A phenylalanine flanked by leucines marked the center of the site, a largely helical surface on an archaeal protein containing an antitoxin Xre/MbcA/ParS-like toxin-binding domain. A 90-residue minibinder was modelled against it. All the structures here, and every gain, loss or tie in binding, were estimated by computation and not measured.

Target sequence: MYIDDLLKQDKFKELDTFLSEEMHKYAGNDLVKQMLKIWESEASARNWFYSKIIALGNKRPYDFCKEGKIKEVSNLLGRIEHGVYS

Starting binder: EKEKSKLTAEELIELLKELIEALQKEVDEKSSEPVDNGDTESLIEQAKDFLDFFRVFLEAVEKNDEGDEDDIFITAYKLLTALRRFAKIT

The predicted pose of the binder on its target:
């Protein structure tokens, strides 16, 4: 399928890598560990990290981390984890 | 920046335009076939929604260079993620 060929381009892997690097940079190691525990993959963590979240006032975890509000994102993940596993 | 990625925002926009053209072609081909189940109809509807979303995004970017360049990369990534899911299902 033609779309499959386009999606295999190295430039899209570079985009994935860039956004993973930005996520690790702004979230820090502890939050990344939390995200990987809950979302179970780098790709799923990226998708969540860059999504607008109602609990964050329709801002992205990325936006909060850029503002230094990493603990607020970590607290949200803690609530998600307890709701999922409790 | 030059070593991290050869991909600029302008190059990314051009690549996304190619993906949208390919997606439009796929939608046209599947829409010309009899629908044999609801999964095919759902995929076509998702593809149309992505096409609409992407076109609105491109118009906003082209008219307003004041947008955050990170938002361009992030929006492209989310579109790419959706297209990867669509391609796997089809």
């Amino acid at each position: 399928m033609y779309i499959d060929d386009l999606l295999k381009q190295d430039k899209f892997k570079e985009l994935d890598t860039f956004l993973s690097e930005e996520m690790h940079k702004y979230a820090g190691n502890d939050l990344v560990k939390q995200m990987l525990k809950i979302w179970e993959s780098e790709a799923s963590a990226r998708n969540w990290f860059y999504s607008k979240i109602i609990a964050l006032g329709n801002k992205r975890p990325y936006d909060f981390c850029k503002e230094g509000k990493i603990k607020e994102v970590s607290n949200l993940l803690g609530r998600i984890e307890h709701g999922v596993y409790s | 920046e030059k070593e991290k990625s050869k991909l600029t925002a302008e190059e990314l926009i051009e690549l996304l335009k190619e993906l949208i053209e390919a997606l439009q072609k796929e939608v046209d081909e599947k829409s010309s076939e009899p629908v044999d189940n609801g999964d095919t109809e759902s995929l076509i509807e998702q593809a149309k929604d992505f096409l609409d979303f992407f076109r609105v995004f491109l118009e906003a970017v082209e008219k307003n260079d004041e947008g955050d360049e990170d938002d361009i990369f992030i929006t492209a990534y989310k579109l790419l993620t959706a297209l990867r899911r669509f391609a796997k299902i089809t």

The binder's first helix lay along target I3, L6, L7 and K11. Its third helix ran across target F18, R46, N47 and Y50, and both helices met target F12 and L15. All mutations were in the binder. Each mutant was compared with the parent sequence, meaning the best design up to that point.

D70L+K78Q changed two polar residues of the third helix. D70 had hydrogen-bonded to target Y62 and paired with K66, though close to the like charge of E22, while K78 had hydrogen-bonded to target N47 and S51. Predicted affinity, with the parent sequence as reference, was maintained. L70 rested against target F18 and Y62, and Q78 bonded to the backbone of Y50. New packing and relief from repulsion may have offset the lost polar contacts. The parent sequence was kept.

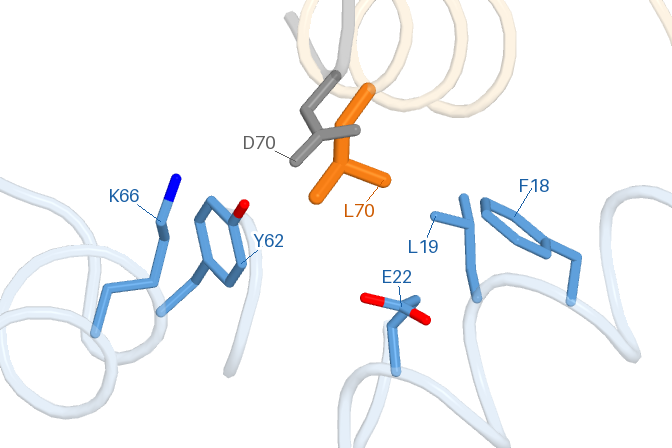
D70L with target F18, E22, Y62 and K66; in the close-ups the old side chain is gray, the new one orange and target residues blue. Each close-up shows one of several predicted models, with close polar atoms joined by dashes; the text goes by what most predictions agree on, which may be fewer bonds.

D68E+R84W altered a loop aspartate that grazed target K66 and a third-helix arginine that lay against target L7 and formed a salt bridge with D16. With this pair, predicted binding weakened sharply, and it was dropped. The binder could no longer be placed reliably on the target. Exchanging a positive charge for a bulky ring seemed the likelier cause, though the mutations were not separated.

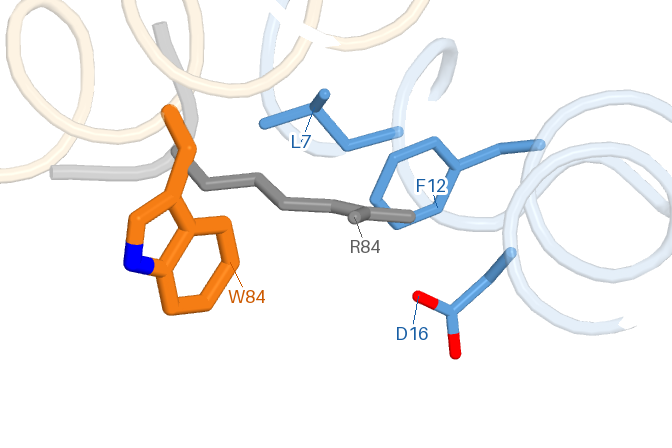
R84W with target L7, F12 and D16.

S5M+F73Y replaced a loop serine that brushed target E14 and a third-helix phenylalanine seated on target L15 and F18. The pair left the modelled interaction essentially alone and was not retained. Y73 kept the same partners, and M5 reached them too. The aromatic ring probably did the work at 73, with room to spare for a hydroxyl.

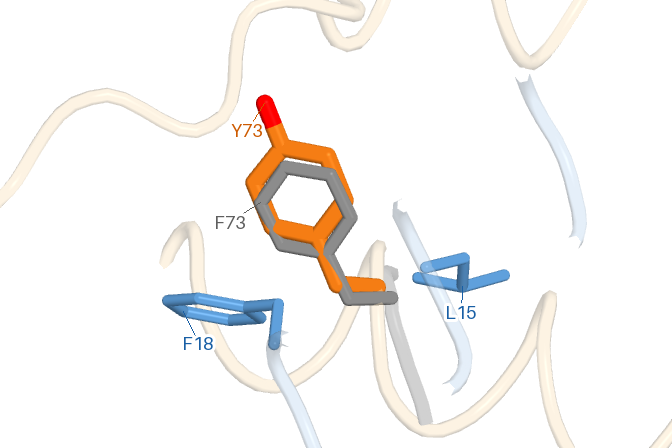
F73Y with target L15 and F18.

R84Q changed only the arginine that met target L7 and D16. Predicted target binding was diminished, and R84 stayed. Glutamine still touched target L7, and binder L83 gained contact with target I3, but the salt bridge was gone. A neutral amide apparently could not replace a positive charge beside the aspartate.

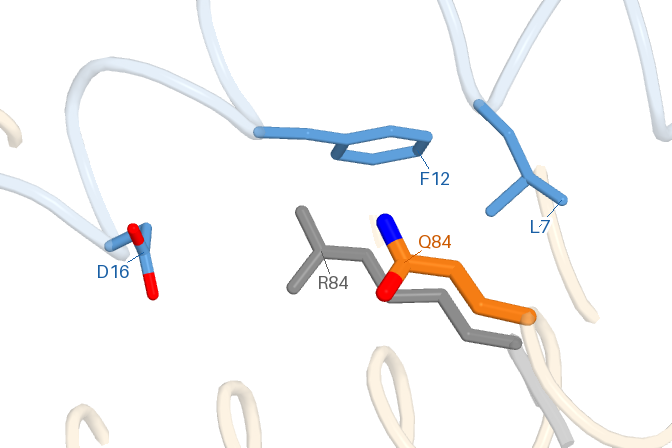
R84Q with target L7, F12 and D16.

K4R+L80N combined a loop position lacking steady target contact with a third-helix leucine that leaned on target F12. The change seemed to hurt modelled binding and was discarded. R4 found no lasting partner, N80 sat against target L7 and F12, and binder L7 lost target K11. A polar amide among hydrophobic side chains was the more plausible cost, since it would give up water for little return.

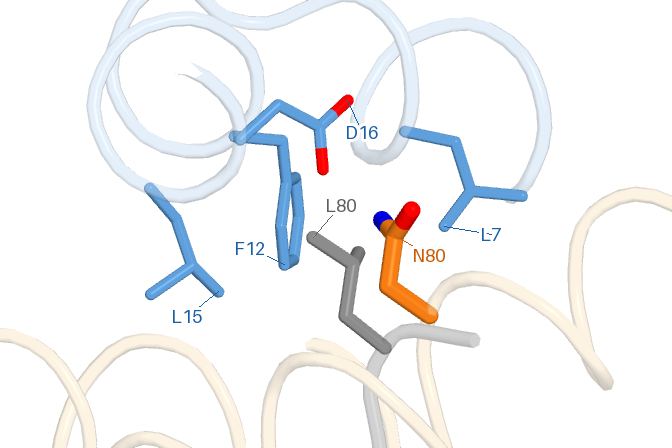
L80N with target L7, F12, L15 and D16.

L19M exchanged a first-helix leucine nestled against target L6, L7 and F12. Computed affinity following the mutation stayed level, so the leucine remained. Methionine kept the same partners, while binder L7 shifted from target K11 to E14. This patch appeared content with another hydrophobic side chain of similar size.

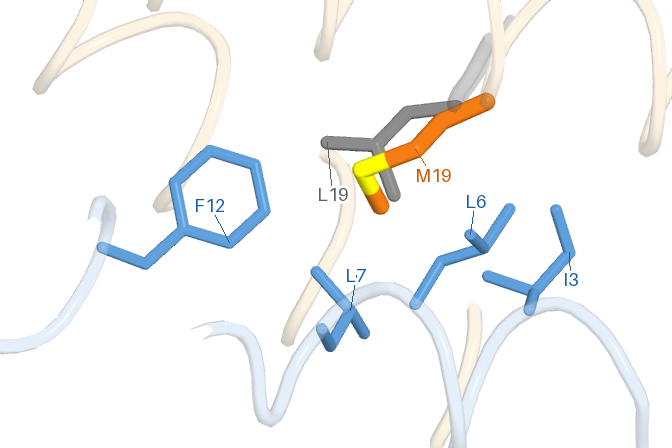
L19M with target I3, L6, L7 and F12.

R84M replaced the arginine lying on target L7 and paired with D16. With methionine there, predicted binding weakened greatly, and the mutant was set aside. No dependable bound arrangement emerged. Methionine keeps much of arginine's length but none of its charge, so hydrophobic reach alone seemed insufficient; its inability to hydrogen-bond well may explain why it fared worse than glutamine.

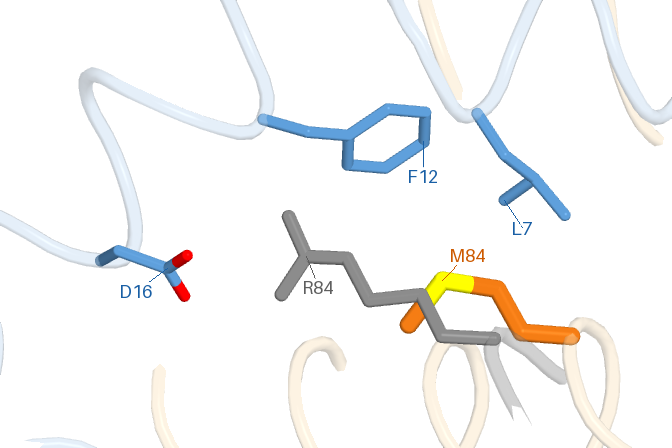
R84M with target L7, F12 and D16.

S5K lengthened the loop residue that skimmed target E14. It left the predicted interaction about where it was and was not adopted. The lysine lay against target F18 instead of pairing with E14, and binder E26 lost touch with target I3. As with methionine, extra reach from this position seemed to add little.

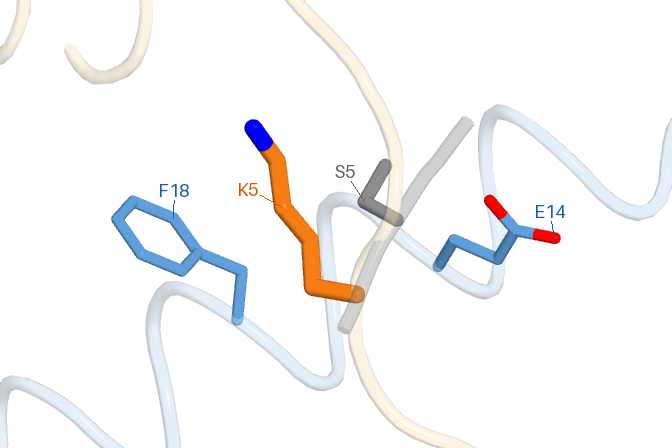
S5K with target E14 and F18.

K4Y+L80V changed the unengaged loop lysine and the leucine on target F12. Modelled target binding was preserved, and the parent sequence stood. Y4 only grazed target E21, while V80 still met F12. Beside the asparagine result, this suggested that nonpolar character mattered more at 80 than exact size.

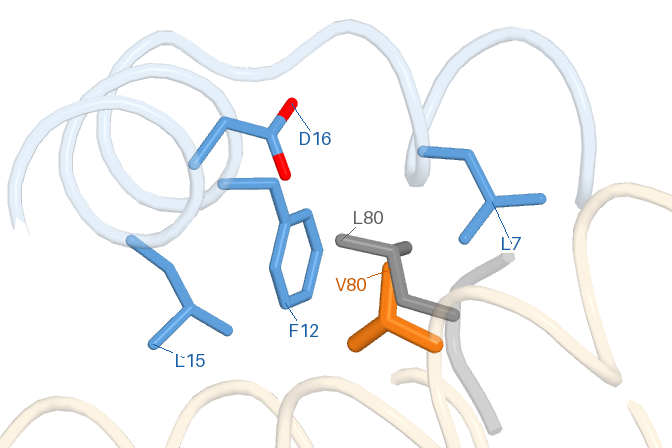
L80V with target L7, F12, L15 and D16.

K6Q neutralized another loop lysine with no persistent target partner. The change seemed to do nothing to predicted binding and was left behind. Glutamine found no partner either, as might be expected of a side chain outside the interface.

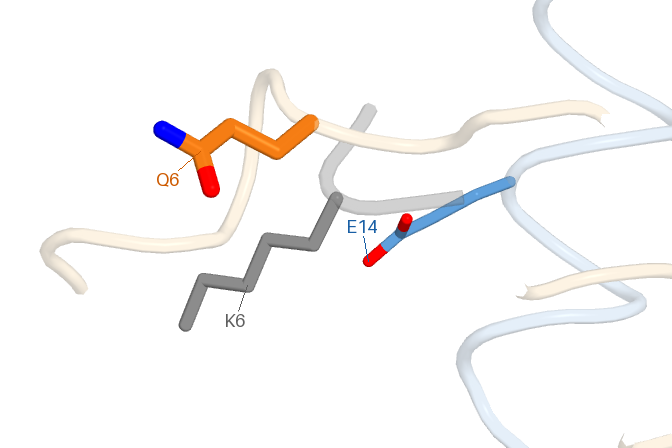
K6Q with target E14.

L19R put a charge in place of the leucine on target L6, L7 and F12. Predicted affinity decreased relative to the parent sequence, which was kept. Arginine hydrogen-bonded to the backbone of target L6 and lay along L6, Q9 and F12, but no longer met L7; binder A22 also lost target Y2. The new bond probably did not repay the cost of a charge in a hydrophobic patch that had accepted methionine.

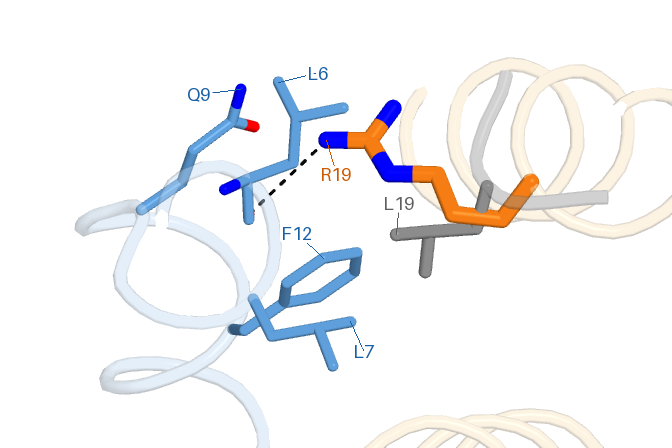
L19R with target L6, L7, Q9 and F12.

K6N+E26Y altered the free loop lysine and a first-helix glutamate resting on target I3. With these mutations, computed binding held steady, and neither was taken up. N6 stayed out of contact, and Y26 simply took over the packing against target I3. This edge of the site appeared to offer no reward for a larger ring.

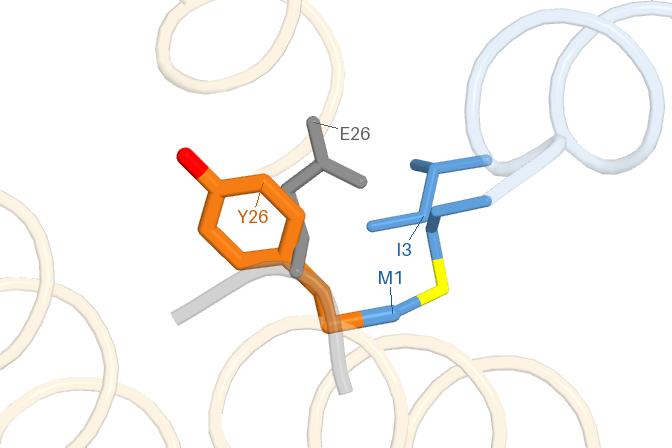
E26Y with target M1 and I3.

K78L+L80W replaced the lysine bonded to target N47 and S51 and the leucine on target F12. The pair left the predicted interaction much as before and was not carried forward. L78 merely rested on target N47, whereas W80 spread across target L7, F12 and D16 and bonded to the L7 backbone. Binder R84 lost its salt bridge, but binder Y77 gained a hydrogen bond to target D16. These new contacts may have compensated, which would make the bridge dispensable when the aspartate had other partners.

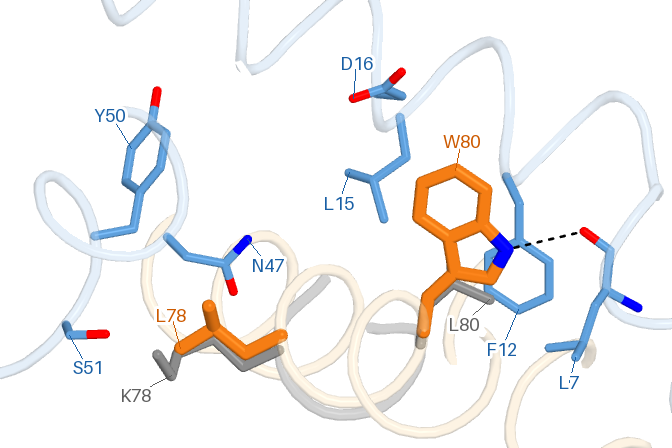
K78L+L80W with target L7, F12, D16, N47 and S51.

E26R+R84N changed the glutamate on target I3 and the arginine that met target L7 and D16. Predicted target binding was diminished, and the mutant was dropped. R26 made no steady contact, and the short N84 scarcely reached target L7 and formed no salt bridge. The loss fitted the other substitutions at 84, although E26R may have shared the blame.

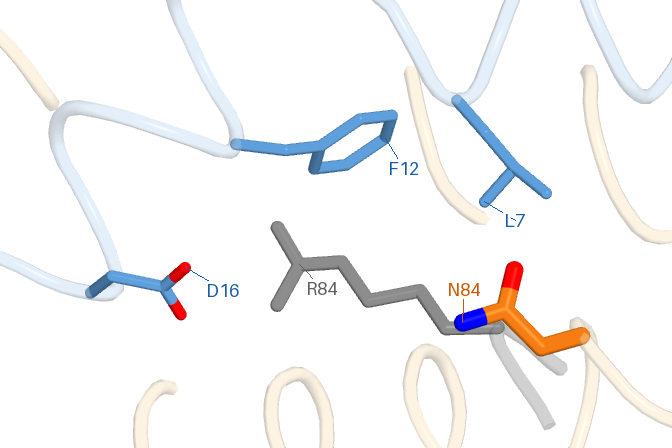
R84N with target L7, F12 and D16.

F57E changed a second-helix phenylalanine that had no steady contact with the target. It seemed to help predicted binding, and the mutant became the parent sequence. E57 did not engage the target either. Elsewhere, binder L12 gained target K11 and binder L15 gained target Q9, while binder L7, L19 and R84 lost their packing on target K11, F12 and L7, respectively. The helices may have settled differently, but the contacts did not explain the gain.

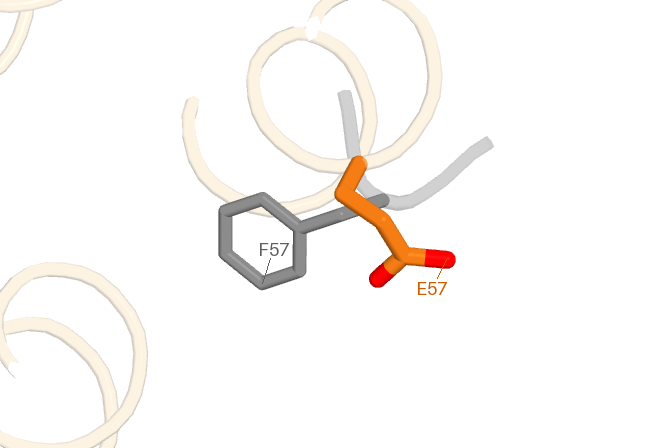
F57E, with no target residue near enough to be drawn.

K4G+A76L replaced the unengaged loop lysine and a third-helix alanine at the fringe of target L15. Computed affinity increased over the F57E parent sequence, and both mutations were carried forward. G4 made no steady contact and L76 still only brushed target L15, but the backbone of binder K6 gained a hydrogen bond to target K11. Glycine may have freed the loop, or leucine may have firmed up the binder's own packing; neither could be credited alone.

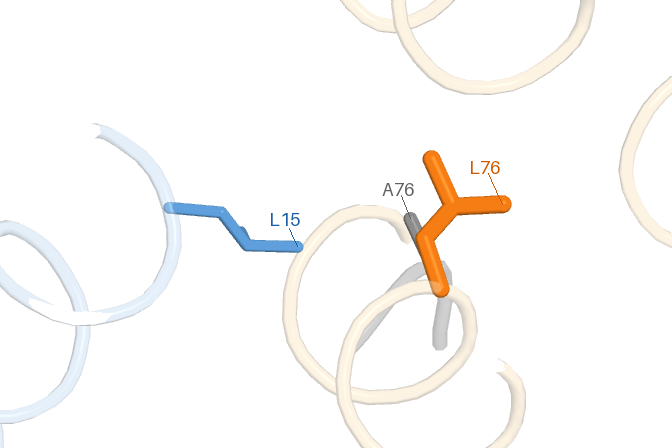
A76L with target L15.

I74E+L80G changed two hydrophobic residues of the third helix, one lying on target Y50 and Y62, the other on target F12. With this pair, predicted binding weakened severely, and the parent sequence was kept. The model no longer settled on a credible complex. Glutamate would put a charge against the tyrosine rings, and glycine would remove packing and loosen the helix, so either could have been responsible.

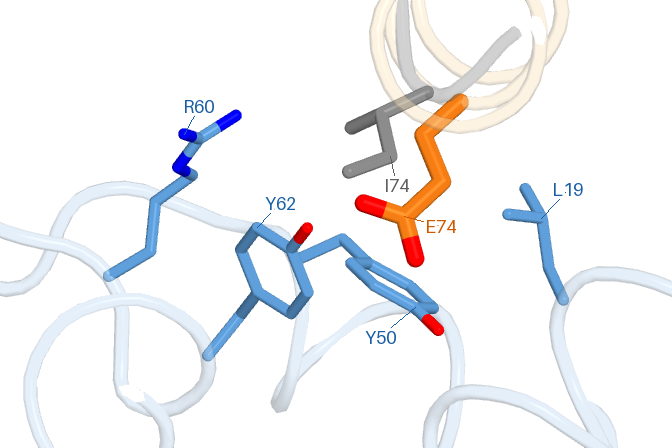
I74E laid onto the earlier design's pose, with target L19, Y50, R60 and Y62.

E18D+Y77I shortened a first-helix glutamate touching target L6 and replaced a third-helix tyrosine that lay on target L15, L19 and R46 and hydrogen-bonded to R46. The pair greatly weakened the modelled interaction and was discarded. D18 hardly reached target L6, and I77 kept the two leucines but lost R46 altogether. The tyrosine's long ring and hydroxyl were probably the larger loss, though it was never mutated alone.

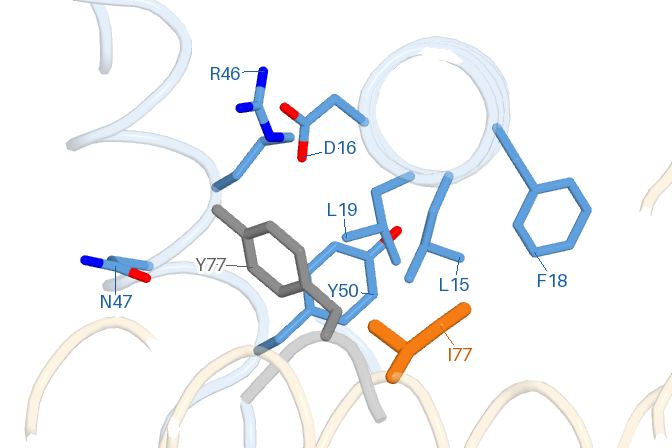
Y77I with target L15, L19, R46 and Y50.

L7M+D70M changed a loop leucine, by then lying on target E14, L15 and F18, and the aspartate whose only remaining interaction was an unfavorable closeness to target E22. Predicted target binding was enhanced, and both mutations were kept. M7 retained its partners and added a backbone hydrogen bond to target E14, although binder K6 lost its bond to target K11. M70 packed against target F18, E22 and Y62. Trading repulsion for packing plausibly helped, but D70L had only tied in an earlier pairing, when the aspartate still had polar partners, and the credit could not be divided.

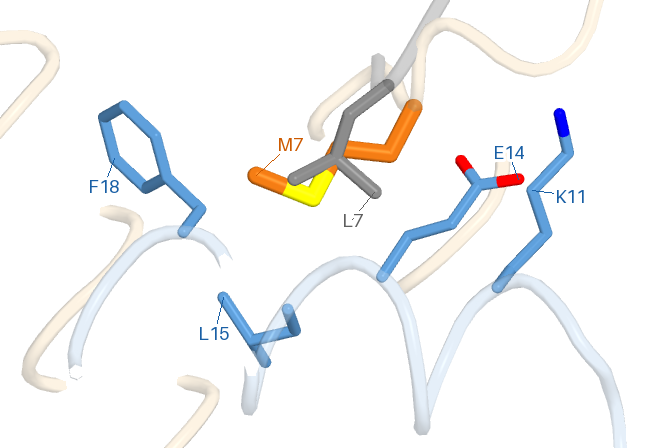
L7M with target K11, E14, L15 and F18.

That mutant was the best overall. It carried K4G+L7M+F57E+D70M+A76L, had a confidently modelled interface, and was predicted to bind far better than the starting design.

Final binder: EKEGSKMTAEELIELLKELIEALQKEVDEKSSEPVDNGDTESLIEQAKDFLDFFRVELEAVEKNDEGDEMDIFITLYKLLTALRRFAKIT

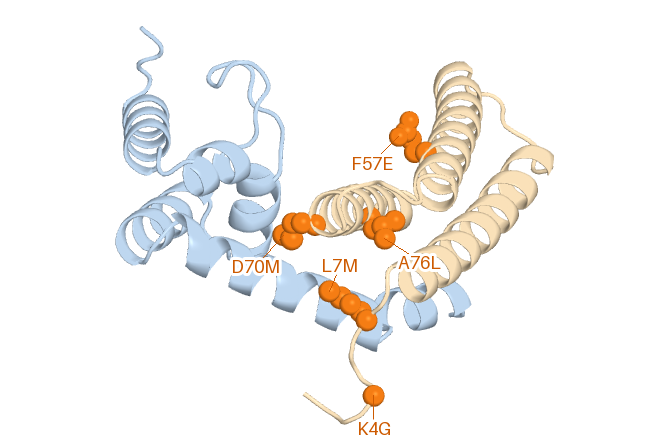
The final complex, with the target pale blue, the binder pale orange and the side chains that differ from the start as orange spheres.

The predictions favored a hydrophobic center with specific polar partners around it. Binder L12, L15, L16, L19 and L80 covered the patch around target L6, L7, F12 and L15, while M7, M70, F73 and I74 extended the packing toward target F18, Y50 and Y62. Position 19 accepted leucine or methionine, 73 phenylalanine or tyrosine, and 80 nonpolar side chains from valine to tryptophan. Among the polar partners, the clearest preference was for arginine at 84, facing target D16, followed by tyrosine at 77, reaching target R46. Binder K78 bonded to target N47 and S51 but appeared replaceable, and the salt bridges from binder E11 to target K11 and binder D71 to target R60 went untested.

The models argued against a charge at 19, uncharged replacements at 84 and, less certainly, an acid at 70 beside target E22. Paired mutations also cautioned against glutamate at 74, isoleucine at 77, and asparagine or glycine at 80. Loop positions 5 and 6 offered little, whereas E57 and the G4 and L76 pair were favored despite scant direct contact, so predicted binding also depended on residues behind the interface.